# An antibody Fv against an SMI1/KNR4 family protein

The starting design is an antibody Fv that meets an SMI1/KNR4 family protein from Mucilaginibacter with both chains.

Target: MENLVGLLSKYGFEPRSQPLALAILAAIPFELPEDYLFYLKNYETFEDFIVSEYVSLWTADELLETNEGFGITENLPNVFGIGGNGGGEFIGIEFLSNGTHRIILSDLVSLEEEYFIEIGKSFSDMLIRLDNGREWFE

Starting design: VH: EVKLQQSGAELVKPGASVKLSCTASGFTLTNFWVHWVKQRPGQGLEWIGRIDGKDGDTKYDPKFQGKATITVDMYSNIAYLRLTSLTSEDTAVYYCGRTIEDGAIDLWGAGTTVTVSS VL: DIELTQSPSSVPVTLGESVSISCRSSTSLVNSKGLQRLYWFLQRPGQSPQLLIYYGSKRYSGVSDRFSGSGSGTDFTLRISRVEAGDFGVYYCLQGNQYPYTFGSGTKLEIK

Computed backbone of the complex, before any changes:
Amino acid sequence: MENLVGLLSKYGFEPRSQPLALAILAAIPFELPEDYLFYLKNYETFEDFIVSEYVSLWTADELLETNEGFGITENLPNVFGIGGNGGGEFIGIEFLSNGTHRIILSDLVSLEEEYFIEIGKSFSDMLIRLDNGREWFE
Amino acid sequence: EVKLQQSGAELVKPGASVKLSCTASGFTLTNFWVHWVKQRPGQGLEWIGRIDGKDGDTKYDPKFQGKATITVDMYSNIAYLRLTSLTSEDTAVYYCGRTIEDGAIDLWGAGTTVTVSS
Amino acid sequence: DIELTQSPSSVPVTLGESVSISCRSSTSLVNSKGLQRLYWFLQRPGQSPQLLIYYGSKRYSGVSDRFSGSGSGTDFTLRISRVEAGDFGVYYCLQGNQYPYTFGSGTKLEIK
């Protein structure tokens, strides 16, 4: 958490002015990773560059609706979308059968595992990779 | 699987109106902008306008103001393009396409051919 | 309105060659967040357009790494290395920075 807070501060993530409603969290059908959940509870949504990649994180109260509307919920039942890159790909948490997860980038047209690109082992790791200047498609 | 299915070819007379449809499958139009793009025979692409599926907000190229009307029906998940006062200049293929909130049209329909004949 | 000038209008290419296509904007396409609002599409004969590059340089998911976009502000280039049979068609740039959105006039890539 210390590394995560440092990165969020470095890139100007805004702390929440009002607590996140418990009903929003209760509606999410996944056990969210601790670091993403910490971000979600404590920070406003974010949309800006982190070094070379544009990151657009979805607002907490729109997460379920957006996953349904993009077809993620129907087509990728083990994935929870959390944001995008502004250009038609989405950032998601992929929940793996061994009880772990990773962060992926994928298109919104095929909606198939074949096209997933791993962009982090966790939400924090994704931010670390971006902070080090890694691009999505290297 | 996501797709945009466009209505079939139209043969219409000058002065008439036509309404073209673009049906979304596998996703909900409320999360996207729908763009309409015109291509006359042997010519390039022309942007007509777009509608925000969430609130119905529209933007048009001024040269299509009064010619084209873009609407969306959220219950049926269909976007429409209505063209009025048709002339031979309106003979073209009309494409629909989607974006989240920009020009990155990642999904296109196959196009609907409109032929205005005298 | 923003004018997009594509050059050349047509380029004959032998399979396996590399080619560059230019799109020049009448005004800067950088928005307030620093995004280059320039997009590249390919339209193969008889088909609808398909997205290749967004934000000037980002390759859309599933697009071959033989395609690359570069440039900034007003000058943009699409590079196609080792041209294959499926690359022939008309390439369009589109700006999404200012309404009305506008397409370039197109560059036809054709077999030499």

Numbering runs sequentially along each chain. All structures and binding outcomes here are computed, not measured in a laboratory.

Heavy-chain CDR-H1 sits against target G69 and F70, while CDR-H3 reaches target F70, G87, L108 and V109. Light-chain CDR-L1 covers target F49 and Y54, and the CDR-L2 region follows the glycine-rich stretch from target N85 to E89. Each design is compared with the parent sequence, the best so far.

## Target F70 and the glycine loop

Heavy-chain F to S at position 27, with L to T at position 107, ranks far lower. The original side chains rest on target F70 and V109. Smaller, polar replacements probably cover these hydrophobic residues poorly, and no reliable pose emerges.

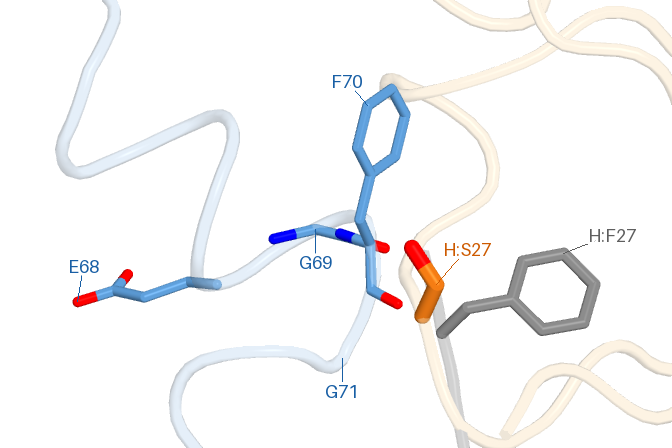
Heavy-chain F to S at position 27, overlaid on the parent pose near target G69 and F70, with the old side chain gray, the new orange and the target blue. Only one of the repeated predictions is pictured each time, with dashes for its possible hydrogen bonds; the text counts only contacts that most of the models share.

The next design combines heavy-chain D to E at position 102, heavy-chain L to Y at position 107 and light-chain Y to F at position 54, and ranks far lower. Phenylalanine lacks the hydroxyl of light-chain Y54, which hydrogen-bonds to target N85 and E89. That loss may matter, but the pose is uncertain and no replacement is isolated.

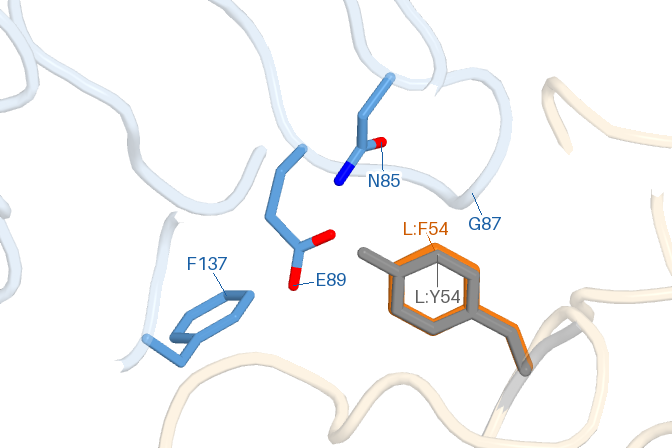
Light-chain Y to F at position 54, overlaid on the parent pose near target N85, G87 and E89.

Light-chain Y to D at position 55, alone, ranks far lower. The tyrosine lies against target G86 and G87 and hydrogen-bonds to the G86 backbone. Glycines leave backbone exposed for a ring to cover, which short, charged aspartate probably cannot do. The model finds no dependable placement.

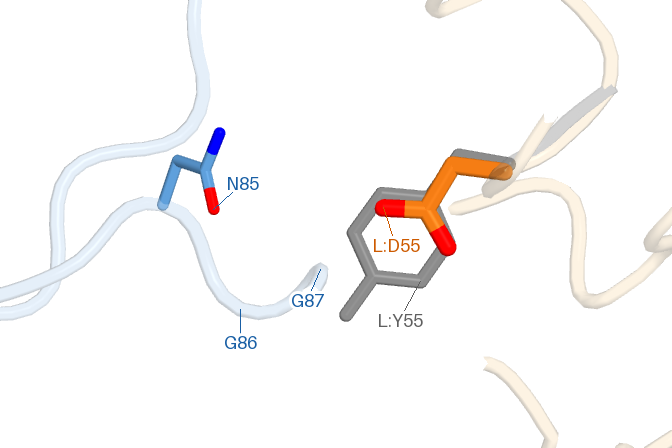
Light-chain Y to D at position 55, overlaid on the parent pose near target G86 and G87.

With heavy-chain F to L at position 27 and light-chain Y to V at position 55, the design ranks far lower. Aromatic rings beside target F70 and G86 give way to aliphatic groups, and the pose is unresolved. Hydrophobicity alone seems insufficient at one or both sites.

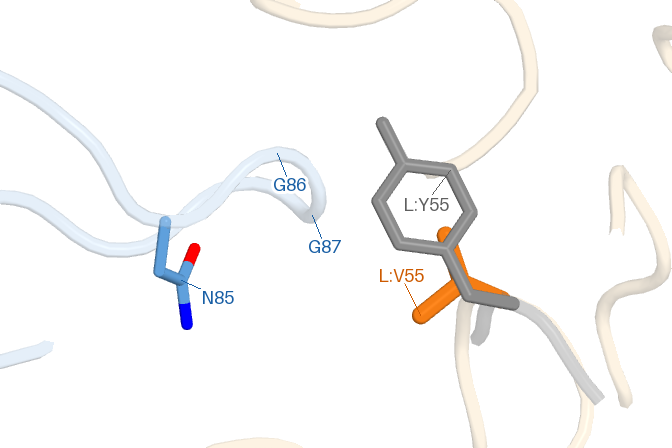
Light-chain Y to V at position 55, beside target N85, G86 and G87.

Heavy-chain F to Y at position 32 and L to F at position 107, plus light-chain S to D at position 61, rank far lower. The heavy-chain replacements enlarge residues touching target F70 and V109, while the aspartate replaces a serine beside acidic target E89 and D107. Crowding or repulsion is plausible, though no trustworthy pose confirms either.

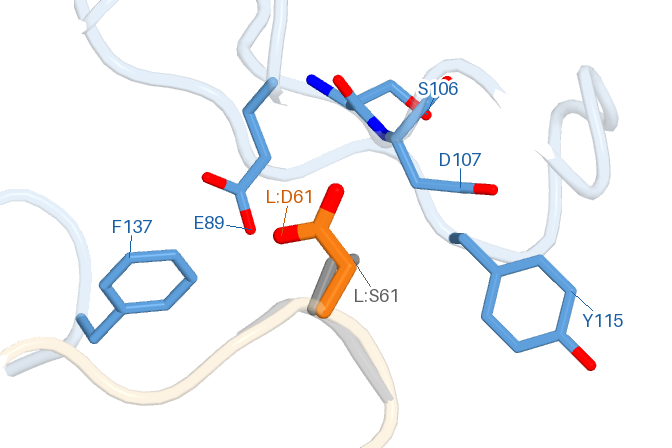
Light-chain S to D at position 61, overlaid on the parent pose near target E89 and D107.

Replacing heavy-chain F with E at position 32 and I with V at position 100 ranks far lower. Both original residues contact target F70. Adding charge and trimming nonpolar surface probably suit that ring badly, and the docking becomes uncertain.

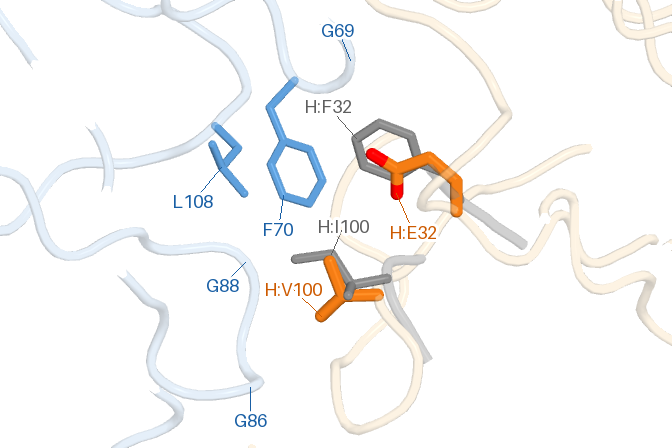
Heavy-chain F to E at position 32 and I to V at position 100, near target G69, F70 and L108.

## CDR-H3 and the edges of the interface

Heavy-chain D to Y at position 106 ranks higher and enters the parent sequence. Aspartate touches only target V109, whereas tyrosine also spans G87 and G88. Covering the glycines while removing a negative charge near an acidic target plausibly explains the gain. Light-chain Y55 loses target G87, but light-chain Y60 reaches G88 and light-chain K33 gains a salt bridge with target D48.

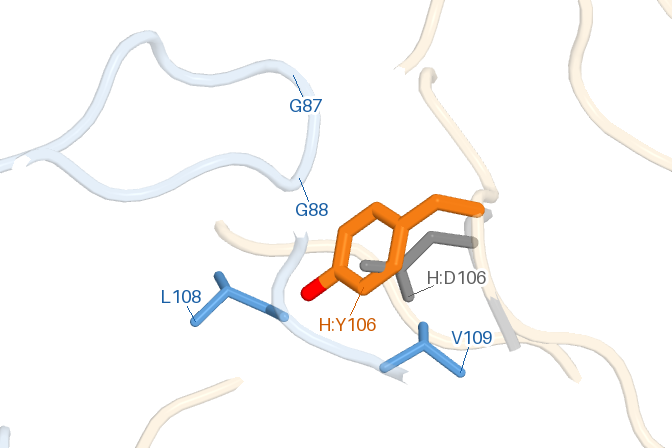
Heavy-chain D to Y at position 106, beside target G87, G88 and V109.

Heavy-chain F to W at position 27 and D to H at position 102, with light-chain L to Y at position 35, rank far lower. Locally, little looks amiss: the tryptophan meets target F70, and the tyrosine keeps target F49 and Y54, adding a hydrogen bond to the latter. The histidine makes no lasting contact. The cost may lie elsewhere, as light-chain Y54 loses its hydrogen bond to target E89 and heavy-chain E101 approaches like-charged target E47.

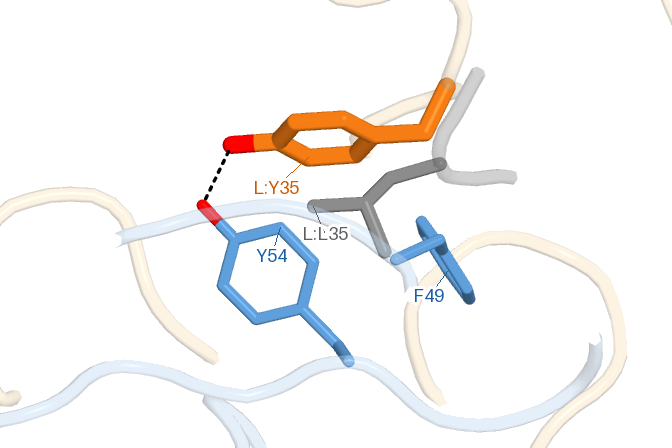
Light-chain L to Y at position 35, beside target F49 and Y54.

A design with heavy-chain N to R at position 31, heavy-chain E to Q at position 101 and light-chain Y to D at position 101 ranks higher, and all three carry forward. Arginine keeps asparagine's contacts with target G69 and F70, and adds salt bridges to E62 and E65 and a hydrogen bond to T66. Neither position 101 steadily touches the target, but heavy-chain A104 and light-chain Y55 gain hydrogen bonds to the target backbone at G86 and N85, respectively. The credit cannot be divided.

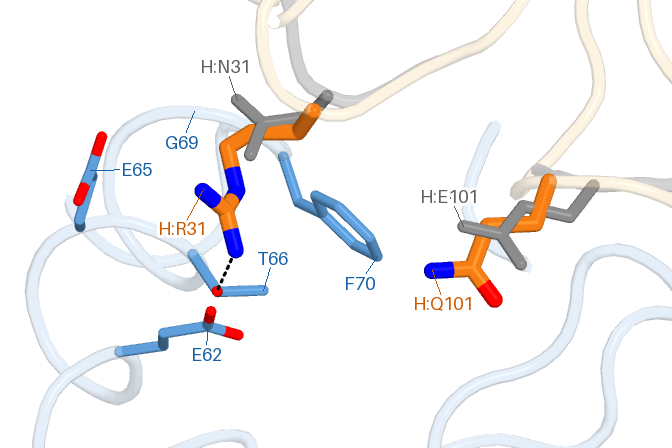
Heavy-chain N to R at position 31 and E to Q at position 101, with target E62, E65, T66 and F70.

## Around target N85 to E89 and V109

Heavy-chain G to D at position 103, with light-chain L to S at position 35 and Y to Q at position 54, ranks far lower and yields no convincing pose. These replacements put charge near target G86, reduce nonpolar cover on target F49 and remove a ring from target G87. Any could contribute.

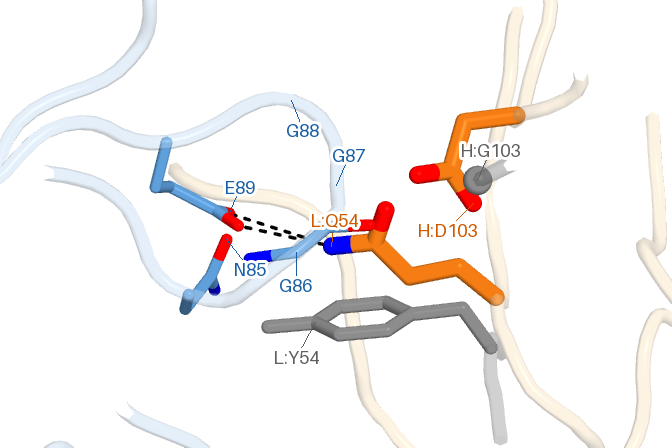
Light-chain Y to Q at position 54 and heavy-chain G to D at position 103, near target N85 to E89.

On its own, light-chain Y to L at position 54 ranks far lower. Leucine still touches target G87 but cannot hydrogen-bond to N85 or E89, and light-chain Y55 slips off target G86. Together with the phenylalanine and glutamine designs, this suggests a need for both ring and hydroxyl.

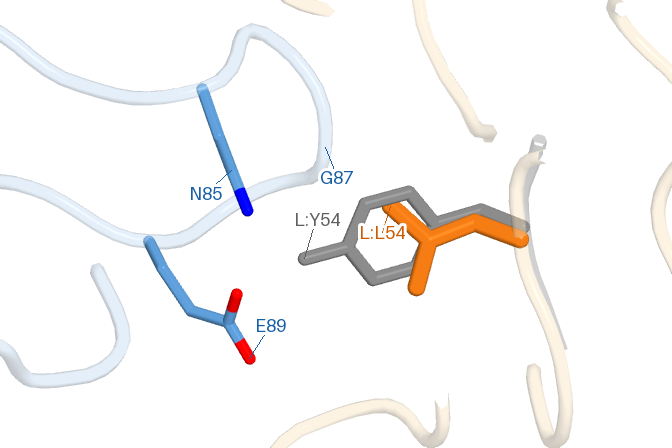
Light-chain Y to L at position 54, beside target N85, G87 and E89.

Heavy-chain F to S at position 32, paired with L to V at position 107, ranks lower. Serine loses target F70 and valine only grazes target V109. Heavy-chain R98 now touches target F70 but gives up its hydrogen bond to the target L108 backbone. The shorter side chains apparently leave these patches underfilled.

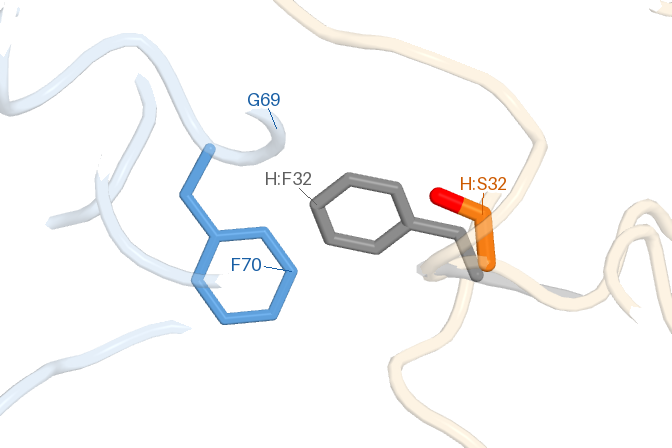
Heavy-chain F to S at position 32, near target G69 and F70.

For heavy-chain Y to F at position 106 with light-chain Y to I at position 55, the rank is far lower. Phenylalanine retains target G88 and V109 and adds L108. Isoleucine loses the hydrogen bond to the target N85 backbone and most contact with G86, and heavy-chain A104 loses its backbone bond to target G86. Isoleucine is the likelier cause, given the earlier designs at position 55, but is not isolated.

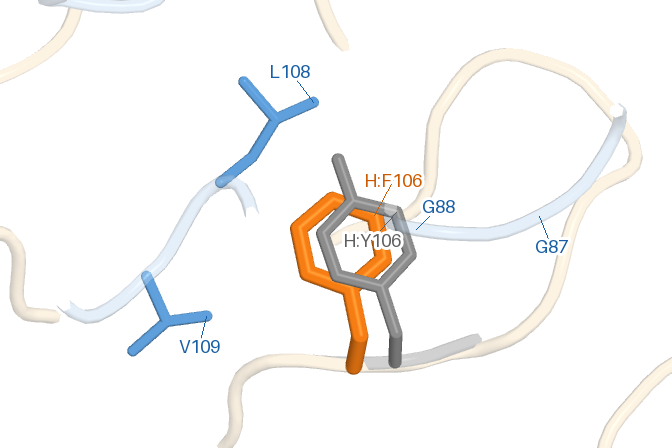
Heavy-chain Y to F at position 106, beside target G88, L108 and V109.

## CDR-H1 and CDR-L1

Heavy-chain R to H at position 31 and W to Y at position 33 rank higher, and both join the parent sequence. Histidine keeps contact with target E65, T66, G69 and F70 but drops arginine's salt bridges and hydrogen bond, so those appear dispensable. Position 33 has no stable target contact before or after. The contacts do not explain the gain.

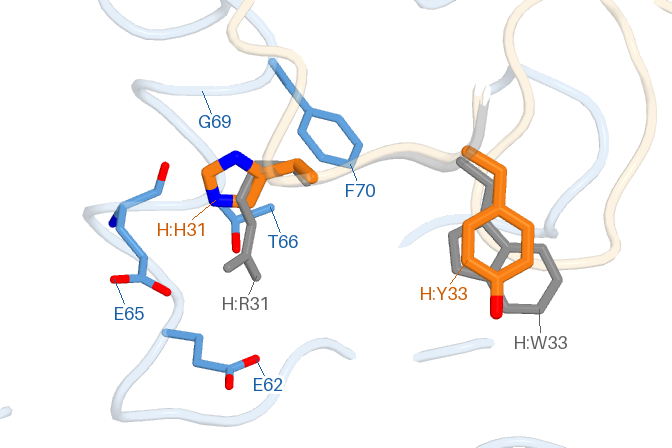
Heavy-chain R to H at position 31 and W to Y at position 33, with target E62, E65, T66 and F70.

Tested singly, heavy-chain F to Y at position 32 ranks far lower. The ring still meets target F70, though heavy-chain A104 loses target G87. The added hydroxyl may fit poorly, but this small change in contacts hardly accounts for so large a drop.

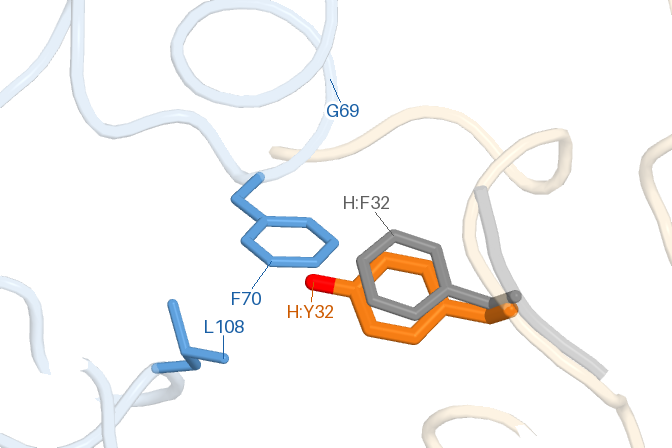
Heavy-chain F to Y at position 32, near target G69, F70 and L108.

Heavy-chain I to L at position 105, with light-chain L to I at position 35 and R to K at position 37, ranks far lower. Only position 35 steadily touches the target, still at F49 and Y54. Yet heavy-chain Y106 loses target G87, light-chain Y54 packs less against target N85, and light-chain K33 loses its salt bridge to target D48. These conservative replacements may shift the loops.

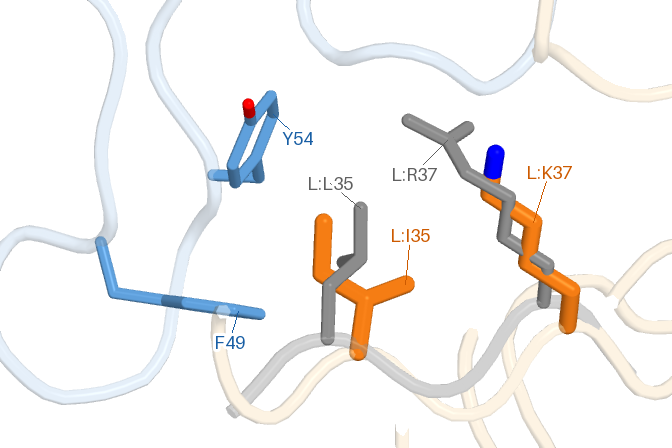
Light-chain L to I at position 35 and R to K at position 37, near target F49 and Y54.

## What the target asks of a binder

The best design carries heavy-chain H31, Y33, Q101 and Y106 and light-chain D101. It ranks far higher than the start, with a confidently predicted interface.

Final design: VH: EVKLQQSGAELVKPGASVKLSCTASGFTLTHFYVHWVKQRPGQGLEWIGRIDGKDGDTKYDPKFQGKATITVDMYSNIAYLRLTSLTSEDTAVYYCGRTIQDGAIYLWGAGTTVTVSS VL: DIELTQSPSSVPVTLGESVSISCRSSTSLVNSKGLQRLYWFLQRPGQSPQLLIYYGSKRYSGVSDRFSGSGSGTDFTLRISRVEAGDFGVYYCLQGNQYPDTFGSGTKLEIK

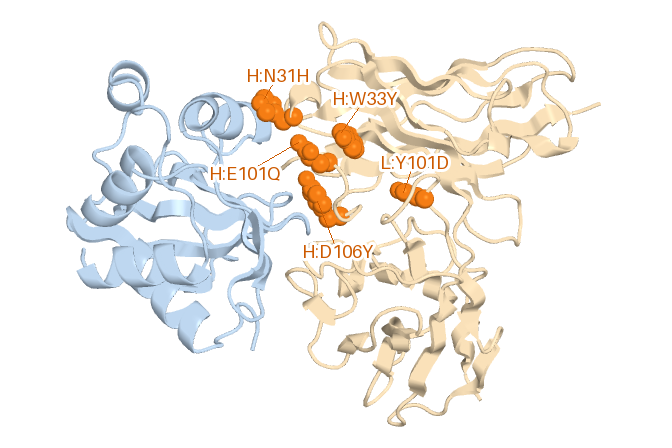
The final complex, with the target pale blue, the binder pale orange and side chains that differ from the start as orange spheres.

The predictions favor tyrosines along target N85 to E89, with the clearest evidence at light-chain positions 54 and 55 and heavy-chain position 106. The light-chain pair supplies both packing and hydrogen bonds. Around target F70 they favor nonpolar heavy-chain F27, F32 and I100, with H31 reaching along the helix. Leucines at heavy-chain position 107 and light-chain position 35 cover target V109 and F49, though neither is tested alone. Light-chain K33 and K58 complement the acidic rim at target D48, E53 and E135.

The predictions disfavor replacing either of light-chain Y54 and Y55, shrinking the hydrophobic contacts, or adding a hydroxyl at heavy-chain position 32. Acidic side chains beside the glycine loop also look unfavorable, and even conservative replacements deserve caution when they may disturb contacts with that loop.